# Fitting a minibinder to a CheW-like domain

How can a small protein hold a surface where greasy side chains lie among arginines, acids and exposed backbone? It must cover the nonpolar parts while leaving the polar groups with partners or access to water. This site belongs to a CheW-like domain-containing protein from Planctomycetia, and the binder has 70 residues.

Target sequence: MLLLMFRAAGQRYAVDAARVAEVVPRIRLRPLPHAPAHLAGVFEYRGEVVSAVDVGVLLGSSPAPDRLSTRIILVDRRPDPRAAGSPRSLLGLIAEDVDDLAPIDAAALAPPPVSIPGAPYLGGIAEVDSGMVQLLRADRILDAPHS

Starting binder: MSKLEKLKEKIEEMKKEIEENEKKTGKKDIPIPEDFKEDFSDLFYKNLLPPFYPGYDGFDKEFEKILELQ

Folding the sequences together gives this model.
Amino acid sequence: MLLLMFRAAGQRYAVDAARVAEVVPRIRLRPLPHAPAHLAGVFEYRGEVVSAVDVGVLLGSSPAPDRLSTRIILVDRRPDPRAAGSPRSLLGLIAEDVDDLAPIDAAALAPPPVSIPGAPYLGGIAEVDSGMVQLLRADRILDAPHS
Amino acid sequence: MSKLEKLKEKIEEMKKEIEENEKKTGKKDIPIPEDFKEDFSDLFYKNLLPPFYPGYDGFDKEFEKILELQ
């Protein structure tokens, strides 16, 4: 499988590259009053209003710094992004140090060692070149009850 | 001067800042200048920028794309 890797909260994470529409620079967002802290705001992408989640805040850490290396990853959050007849549903992920696409052996994915209530978006763990990476389940990110 | 022309001039300044930071820290990265972020965001919202590719390479590919716009 093909991964888009990035950093958040001092750790490496990834999303399935098949879900990625585009990776854009950290643009200005419109804040949402009273939204959960991890919803940094909304933006318009090609005529569609998209929510932006700060992955560091989602993980209980600090917001991503406002640097050139900070990007917004546009991901399809549908349960099945290949399902016919469903329009895509985009979510923006604010993340640091987004890498180029990298192949991994799907057999290298292990289930997480514990199931963490309140973090349904945490997926399998793989060992890549120099360390561990954890998959984020794009379809479960908005199911988080807090952060 | 148009927002695009202002953005192109700012990019030339930013390239110098990125080079100086790389010499000091080894990283092709800087804080985003606020005037760049505002002008870039305005062009993005008007759909005047090309699609972006994944991967961060010190913004070199992004600068090349913007500098080639009409």

All structures and binding outcomes here are computed, not measured. Each variant is built from and compared with the baseline, the best design so far. Residues belong to the binder unless marked as the target's.

## F40Y and F44L

Phe40 rests against target Pro25 and Ile27, and Phe44 against target Val24, Ile27 and Tyr45. Does binding get better or worse with F40Y and F44L?

Much worse, the prediction says. No reliable complex emerges, so neither change can be blamed individually.

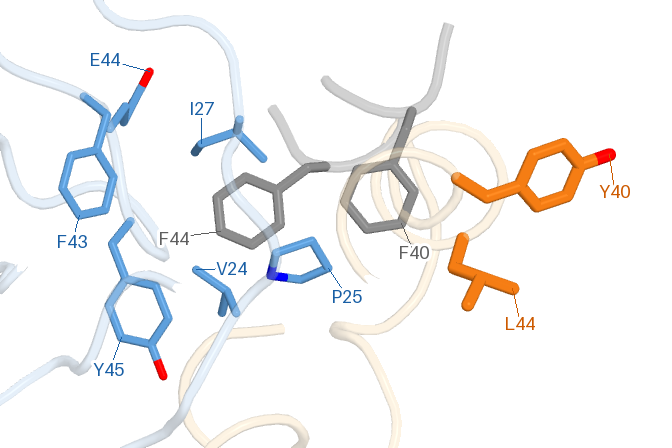
F40Y and F44L overlaid near target Pro25, Ile27 and Tyr45, with old side chains gray, new ones orange and target residues blue. Dashes in these pictures mark polar contacts in a single prediction; the discussion ignores those that don't recur across predictions.

## Y45F and F52W

Tyr45 contacts target Ile27, Phe43 and Glu44 and hydrogen-bonds to the target's Arg28 backbone. Phe52 covers target Val24 and Pro25, its backbone bonding to target Glu22. Does Y45F with F52W at least match the baseline?

No, it is predicted to fall far short. The binder shifts, Phe45 meets target Tyr45 and Arg46, and Trp52 finds no lasting contact. The missing hydroxyl or the larger ring may be responsible.

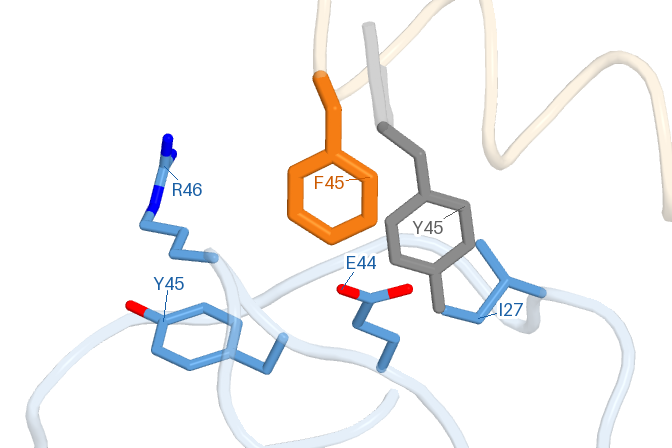
Y45F near target Ile27, Glu44, Tyr45 and Arg46.

## I32F and Y56F

Ile32 nestles among target Arg26, Asp66, Arg67 and Leu68. Tyr56 lies against target Leu68 and Ser69 and shares a backbone bond with target Val98. What happens to binding with I32F and Y56F?

Predicted binding drops sharply, leaving no dependable placement. A ring may fit poorly at position 32, though the lost hydroxyl could also matter.

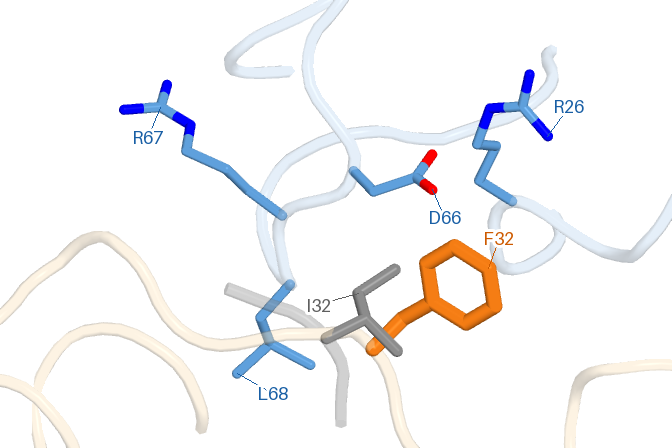
I32F beside target Arg26, Asp66, Arg67 and Leu68.

## E38N and E62A

Glu38 and Glu62 form salt bridges with target Arg28 and Arg71, respectively. How do E38N and E62A affect the bound state?

It is destabilised in the model. Asn38 hydrogen-bonds to target Arg28, Ala62 loses contact, and Tyr56 loses its bond to target Val98. Neutral side chains probably cannot replace the charge pairs.

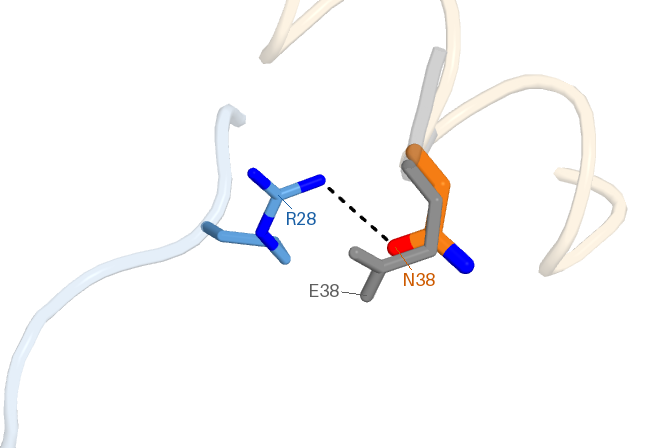
E38N beside target Arg28.

## N47D and F52Y

Asn47 only grazes target Arg46, while Phe52 covers target Val24 and Pro25. Do N47D and F52Y weaken or strengthen the grip?

They are predicted to weaken it greatly. An acid near an arginine looks attractive, but no credible complex remains to explain the result.

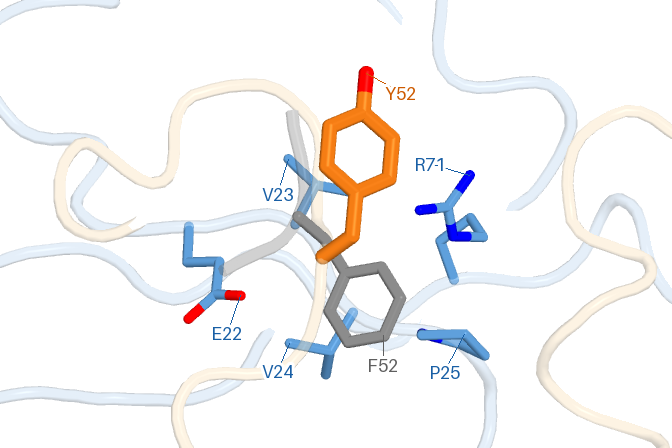
F52Y overlaid near target Glu22, Val24 and Pro25.

## I30L and Y45G

Ile30 meets target Leu68 through packing and a backbone bond, and Tyr45 lies against target Ile27, Phe43 and Glu44. Is binding better or worse with I30L and Y45G?

Most likely far worse, as the model cannot place the binder reliably. Glycine removes a ring and tends to loosen helices, but the leucine may contribute too.

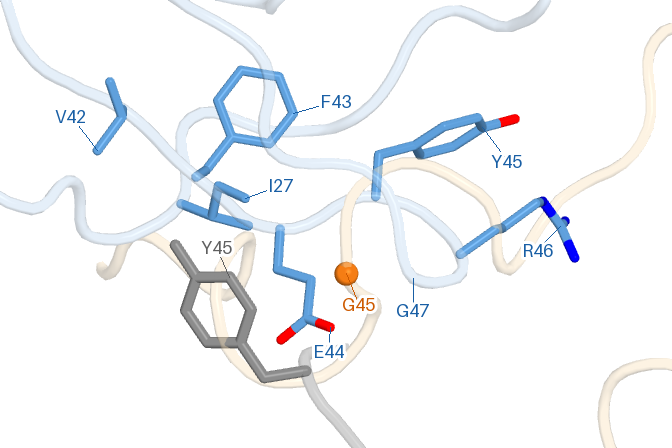
Y45G overlaid near target Ile27, Phe43 and Glu44.

## K37H and S41L

Lys37 pairs with target Asp66 despite nearby target Arg26, and Ser41 hydrogen-bonds to the target's Arg28 backbone. Does K37H with S41L keep up with the baseline?

No, it is computed to lag far behind, with no settled arrangement. Histidine is mostly uncharged and leucine has no hydroxyl, so both polar links are plausibly lost.

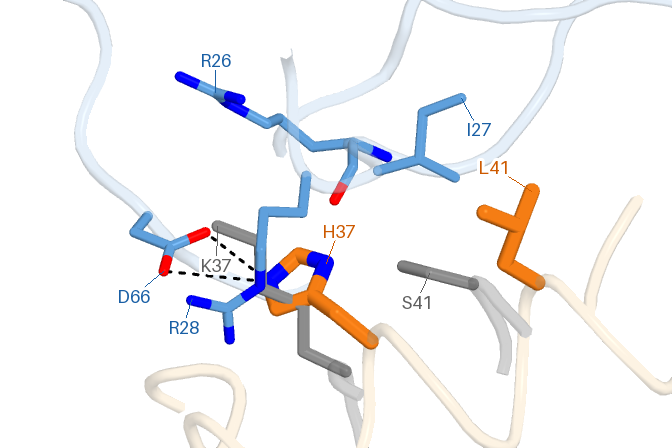
K37H and S41L near target Arg26, Arg28 and Asp66.

## D29E and Y56E

Asp29 forms a salt bridge with target Arg67 and hydrogen bonds with target Leu68 and Ser69, the residues Tyr56 lies against. What do D29E and Y56E do to binding?

Expected binding falls steeply, and the placement becomes uncertain. The longer acid may overshoot its partners, or a charge may be a poor substitute for the ring.

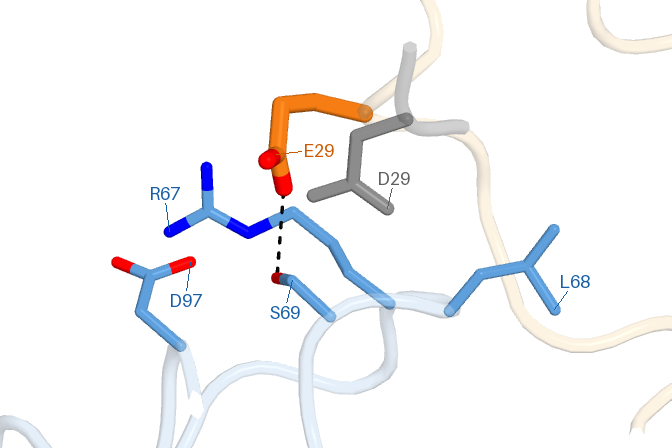
D29E beside target Arg67, Leu68 and Ser69.

## I32E and Y56F

Ile32 touches charged side chains as well as target Leu68, which Tyr56 also contacts. How does the bound state respond to I32E and Y56F?

The model shows it severely destabilised, with no trustworthy structure. Nearby arginines need not make a position suitable for an acid, although Y56F again confounds the comparison.

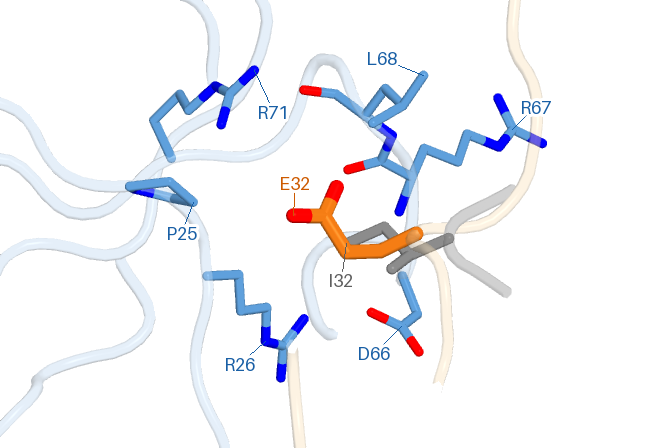
I32E among target Arg26, Asp66, Arg67 and Leu68.

## F52Q and P54L

Phe52 covers target Val24 and Pro25, while Pro54 brushes target Leu4, Val23, Asp99 and Asp100. Do F52Q and P54L loosen or tighten the grip?

The predicted grip is much looser. Leu54 reaches target Glu22, but Gln52 disengages and Phe59 leaves target Leu68. Losing both the ring and proline's rigidity may reshape the loop.

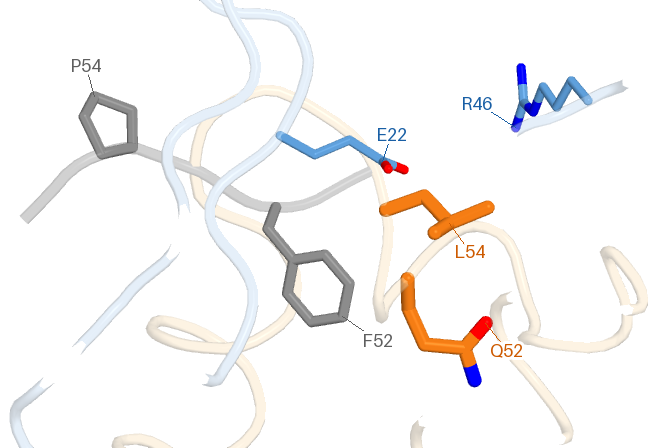
F52Q and P54L near target Glu22 and Arg46.

## M14G and Y56T

Met14 and Tyr56 both lean on target Leu68. Does binding improve or worsen with M14G and Y56T?

It most likely worsens greatly, and no convincing complex forms. Smaller side chains may leave the leucine uncovered, and glycine may weaken the first helix.

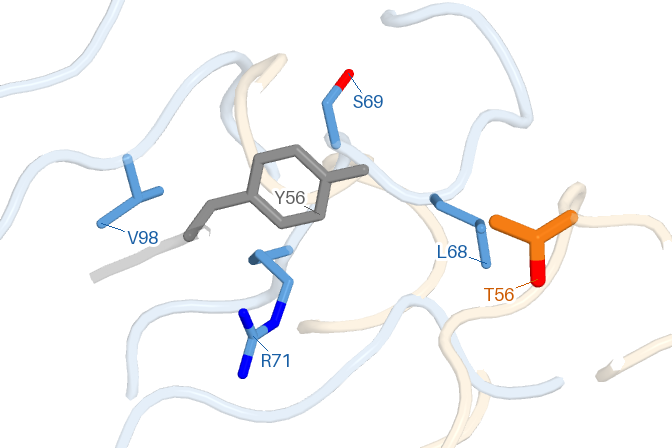
Y56T overlaid near target Leu68, Ser69 and Val98.

## F44L and Y53F

Phe44 contacts target Val24, Ile27 and Tyr45, while Tyr53 skims target Val23 and Arg71. Does F44L with Y53F at least equal the baseline?

Yes, it is predicted to surpass it, and becomes the new baseline. Leu44 sits against target Tyr45 and Arg46, making a backbone bond with the latter. Phe53 still only skims target Val23, while Phe36 gains target Pro25 and Phe52 loses it. The helix may seat better, but F44L fared badly alongside F40Y, so leucine alone cannot take the credit.

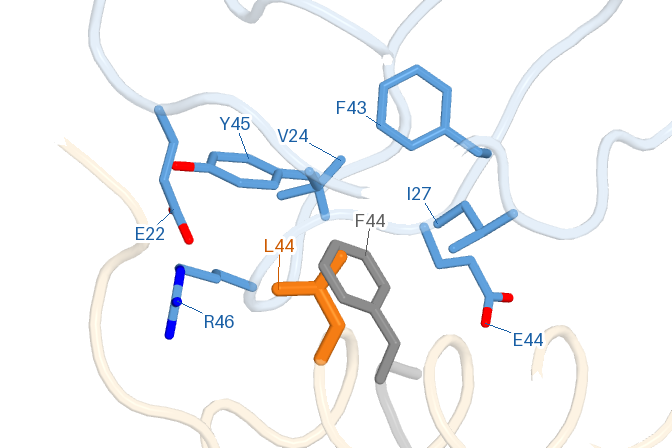
F44L near target Val24, Ile27, Tyr45 and Arg46.

## E12K and N47G

Glu12 has no lasting target contact, and Asn47 now hydrogen-bonds to target Arg46. What becomes of binding with E12K and N47G?

Predicted binding decreases. Neither new residue holds the target, and Phe36 and Phe40 lose target Pro25 and Ile27, respectively. The cause could be the lost bond or an indirect effect of the charge reversal.

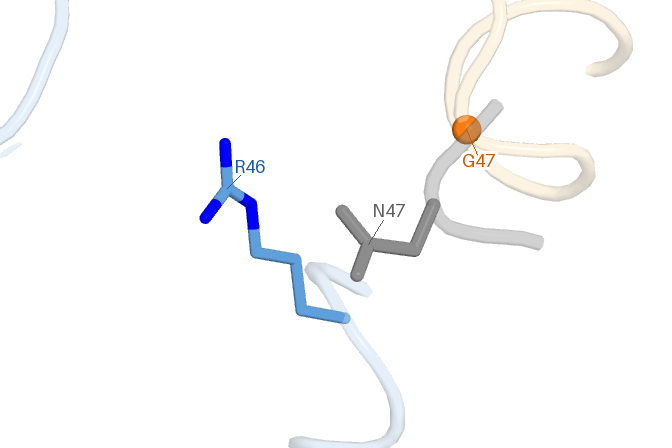
N47G beside target Arg46.

## E12K and F40Y

Glu12 lies outside the interface, while Phe40 covers target Pro25 and Ile27. What is the impact of E12K and F40Y on the bound state?

It is strongly destabilised in the prediction, with no reliable placement. Both changes have appeared in poorer variants, so the cause stays open.

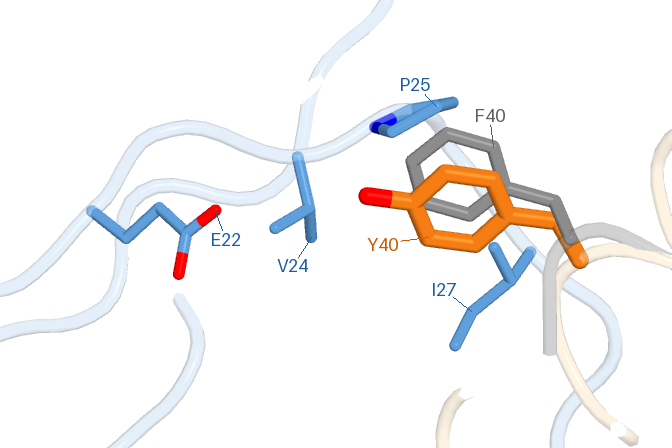
F40Y near target Val24, Pro25 and Ile27.

## E17L and F40Y

Glu17 makes no lasting target contact, and Phe40 rests on target Pro25 and Ile27. Do E17L and F40Y weaken or strengthen the grip?

They are predicted to strengthen it, and this variant becomes the baseline. Tyr40 keeps the same partners, Asp42 gains a salt bridge with target Arg28, and Glu62 reaches target Pro25. Leu17 stays off the target but might steady the binder's fold. Given its earlier showings, Tyr40 seems to depend on the accompanying changes.

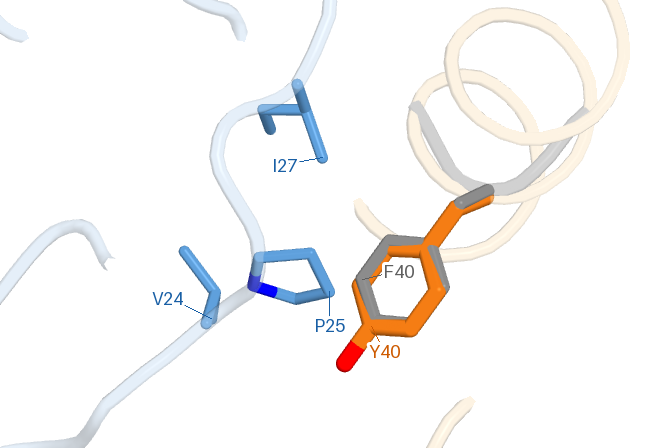
F40Y beside target Val24, Pro25 and Ile27.

## L44Y and Y45R

Leu44 contacts target Tyr45 and Arg46, and the binder's Tyr45 now meets target Glu44 and Gly47. Is binding worse or better with L44Y and Y45R?

Far worse, according to the model. Tyr44 reaches target Val24 and Pro25, and Arg45 touches target Glu44 without a salt bridge. The backbone bond to target Gly47 disappears and Tyr40 leaves target Ile27, suggesting that the helix is displaced.

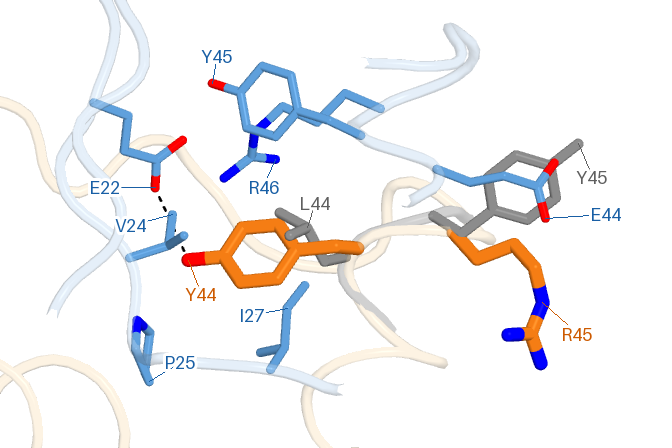
L44Y and Y45R near target Val24, Pro25, Glu44 and Arg46.

## N47G and L48E

Asn47 hydrogen-bonds to target Arg46, while Leu48 has no steady partner. Is N47G with L48E at least as good as the baseline?

Yes, it roughly matches it in the prediction, though it is not carried forward. Gly47 only brushes target Arg46, and Glu48 stays clear. The asparagine's bond seems dispensable here, which casts suspicion on E12K in the earlier pairing.

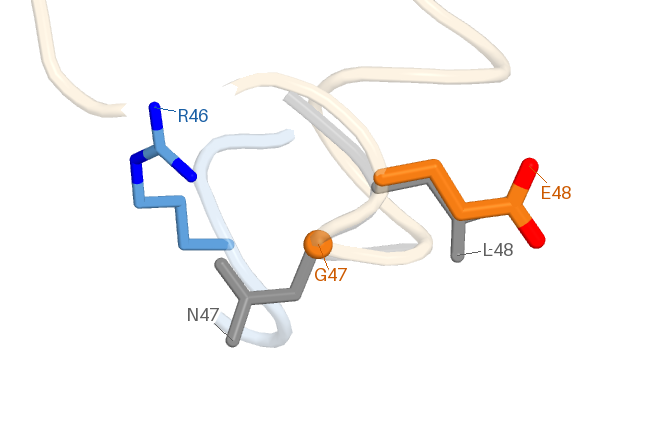
N47G and L48E near target Arg46.

## I32N and L49D

Ile32 sits among target Arg26, Asp66, Arg67 and Leu68, and the Leu49 backbone bonds to target Arg46. What happens to binding with I32N and L49D?

Computed binding decreases sharply, and the binder sits differently. Asn32 loses contact, and Asp49 only grazes target Glu22 and Arg46. Losing nonpolar anchoring is a plausible cause.

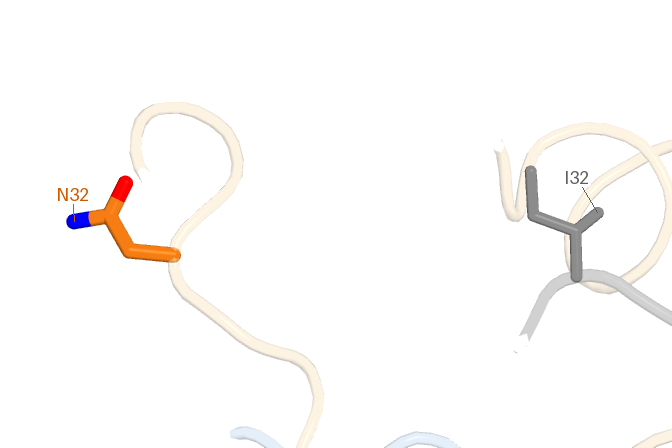
Close-up of I32N.

## What the target wants

The best design carries E17L, F40Y, F44L and Y53F. It is predicted to bind far better than the start, with a confidently modelled interface.

Final binder: MSKLEKLKEKIEEMKKLIEENEKKTGKKDIPIPEDFKEDYSDLLYKNLLPPFFPGYDGFDKEFEKILELQ

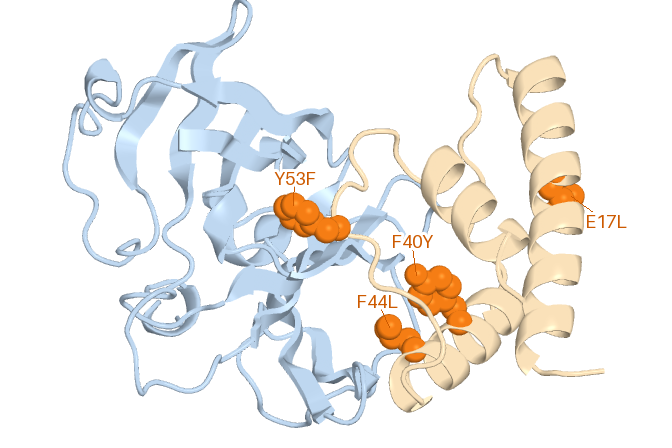
The final complex, with the target pale blue, the binder pale orange and the changed side chains as orange spheres.

The predictions favor nonpolar cover for target Leu68, supplied by Met14, Ile18, Ile30, Ile32, Phe59 and Phe63. Rings at positions 36 and 40 cover target Pro25, with Tyr40 also reaching target Ile27. Leu44 and Tyr45 combine packing with backbone bonds to target Arg46 and Gly47. In the following loop, Phe52 bonds through its backbone to target Glu22 and Val23, Phe53 meets target Val20, and Tyr56 contacts target Leu4 and Leu101.

Around these, the models favor matched charges: Asp29 with target Arg67, Glu38 and Asp42 with target Arg28, Glu62 with target Arg71, and Lys37 with target Asp66. Ser41 supplies a small hydroxyl for the target's Arg28 backbone.

The predictions argue against ring-bearing or polar replacements for Ile32, against replacing Tyr45, Phe52 or Tyr56, and against removing salt bridges or introducing Lys12. Positions 47 and 48 look more forgiving. Because every change comes paired, these preferences remain inferences about combinations.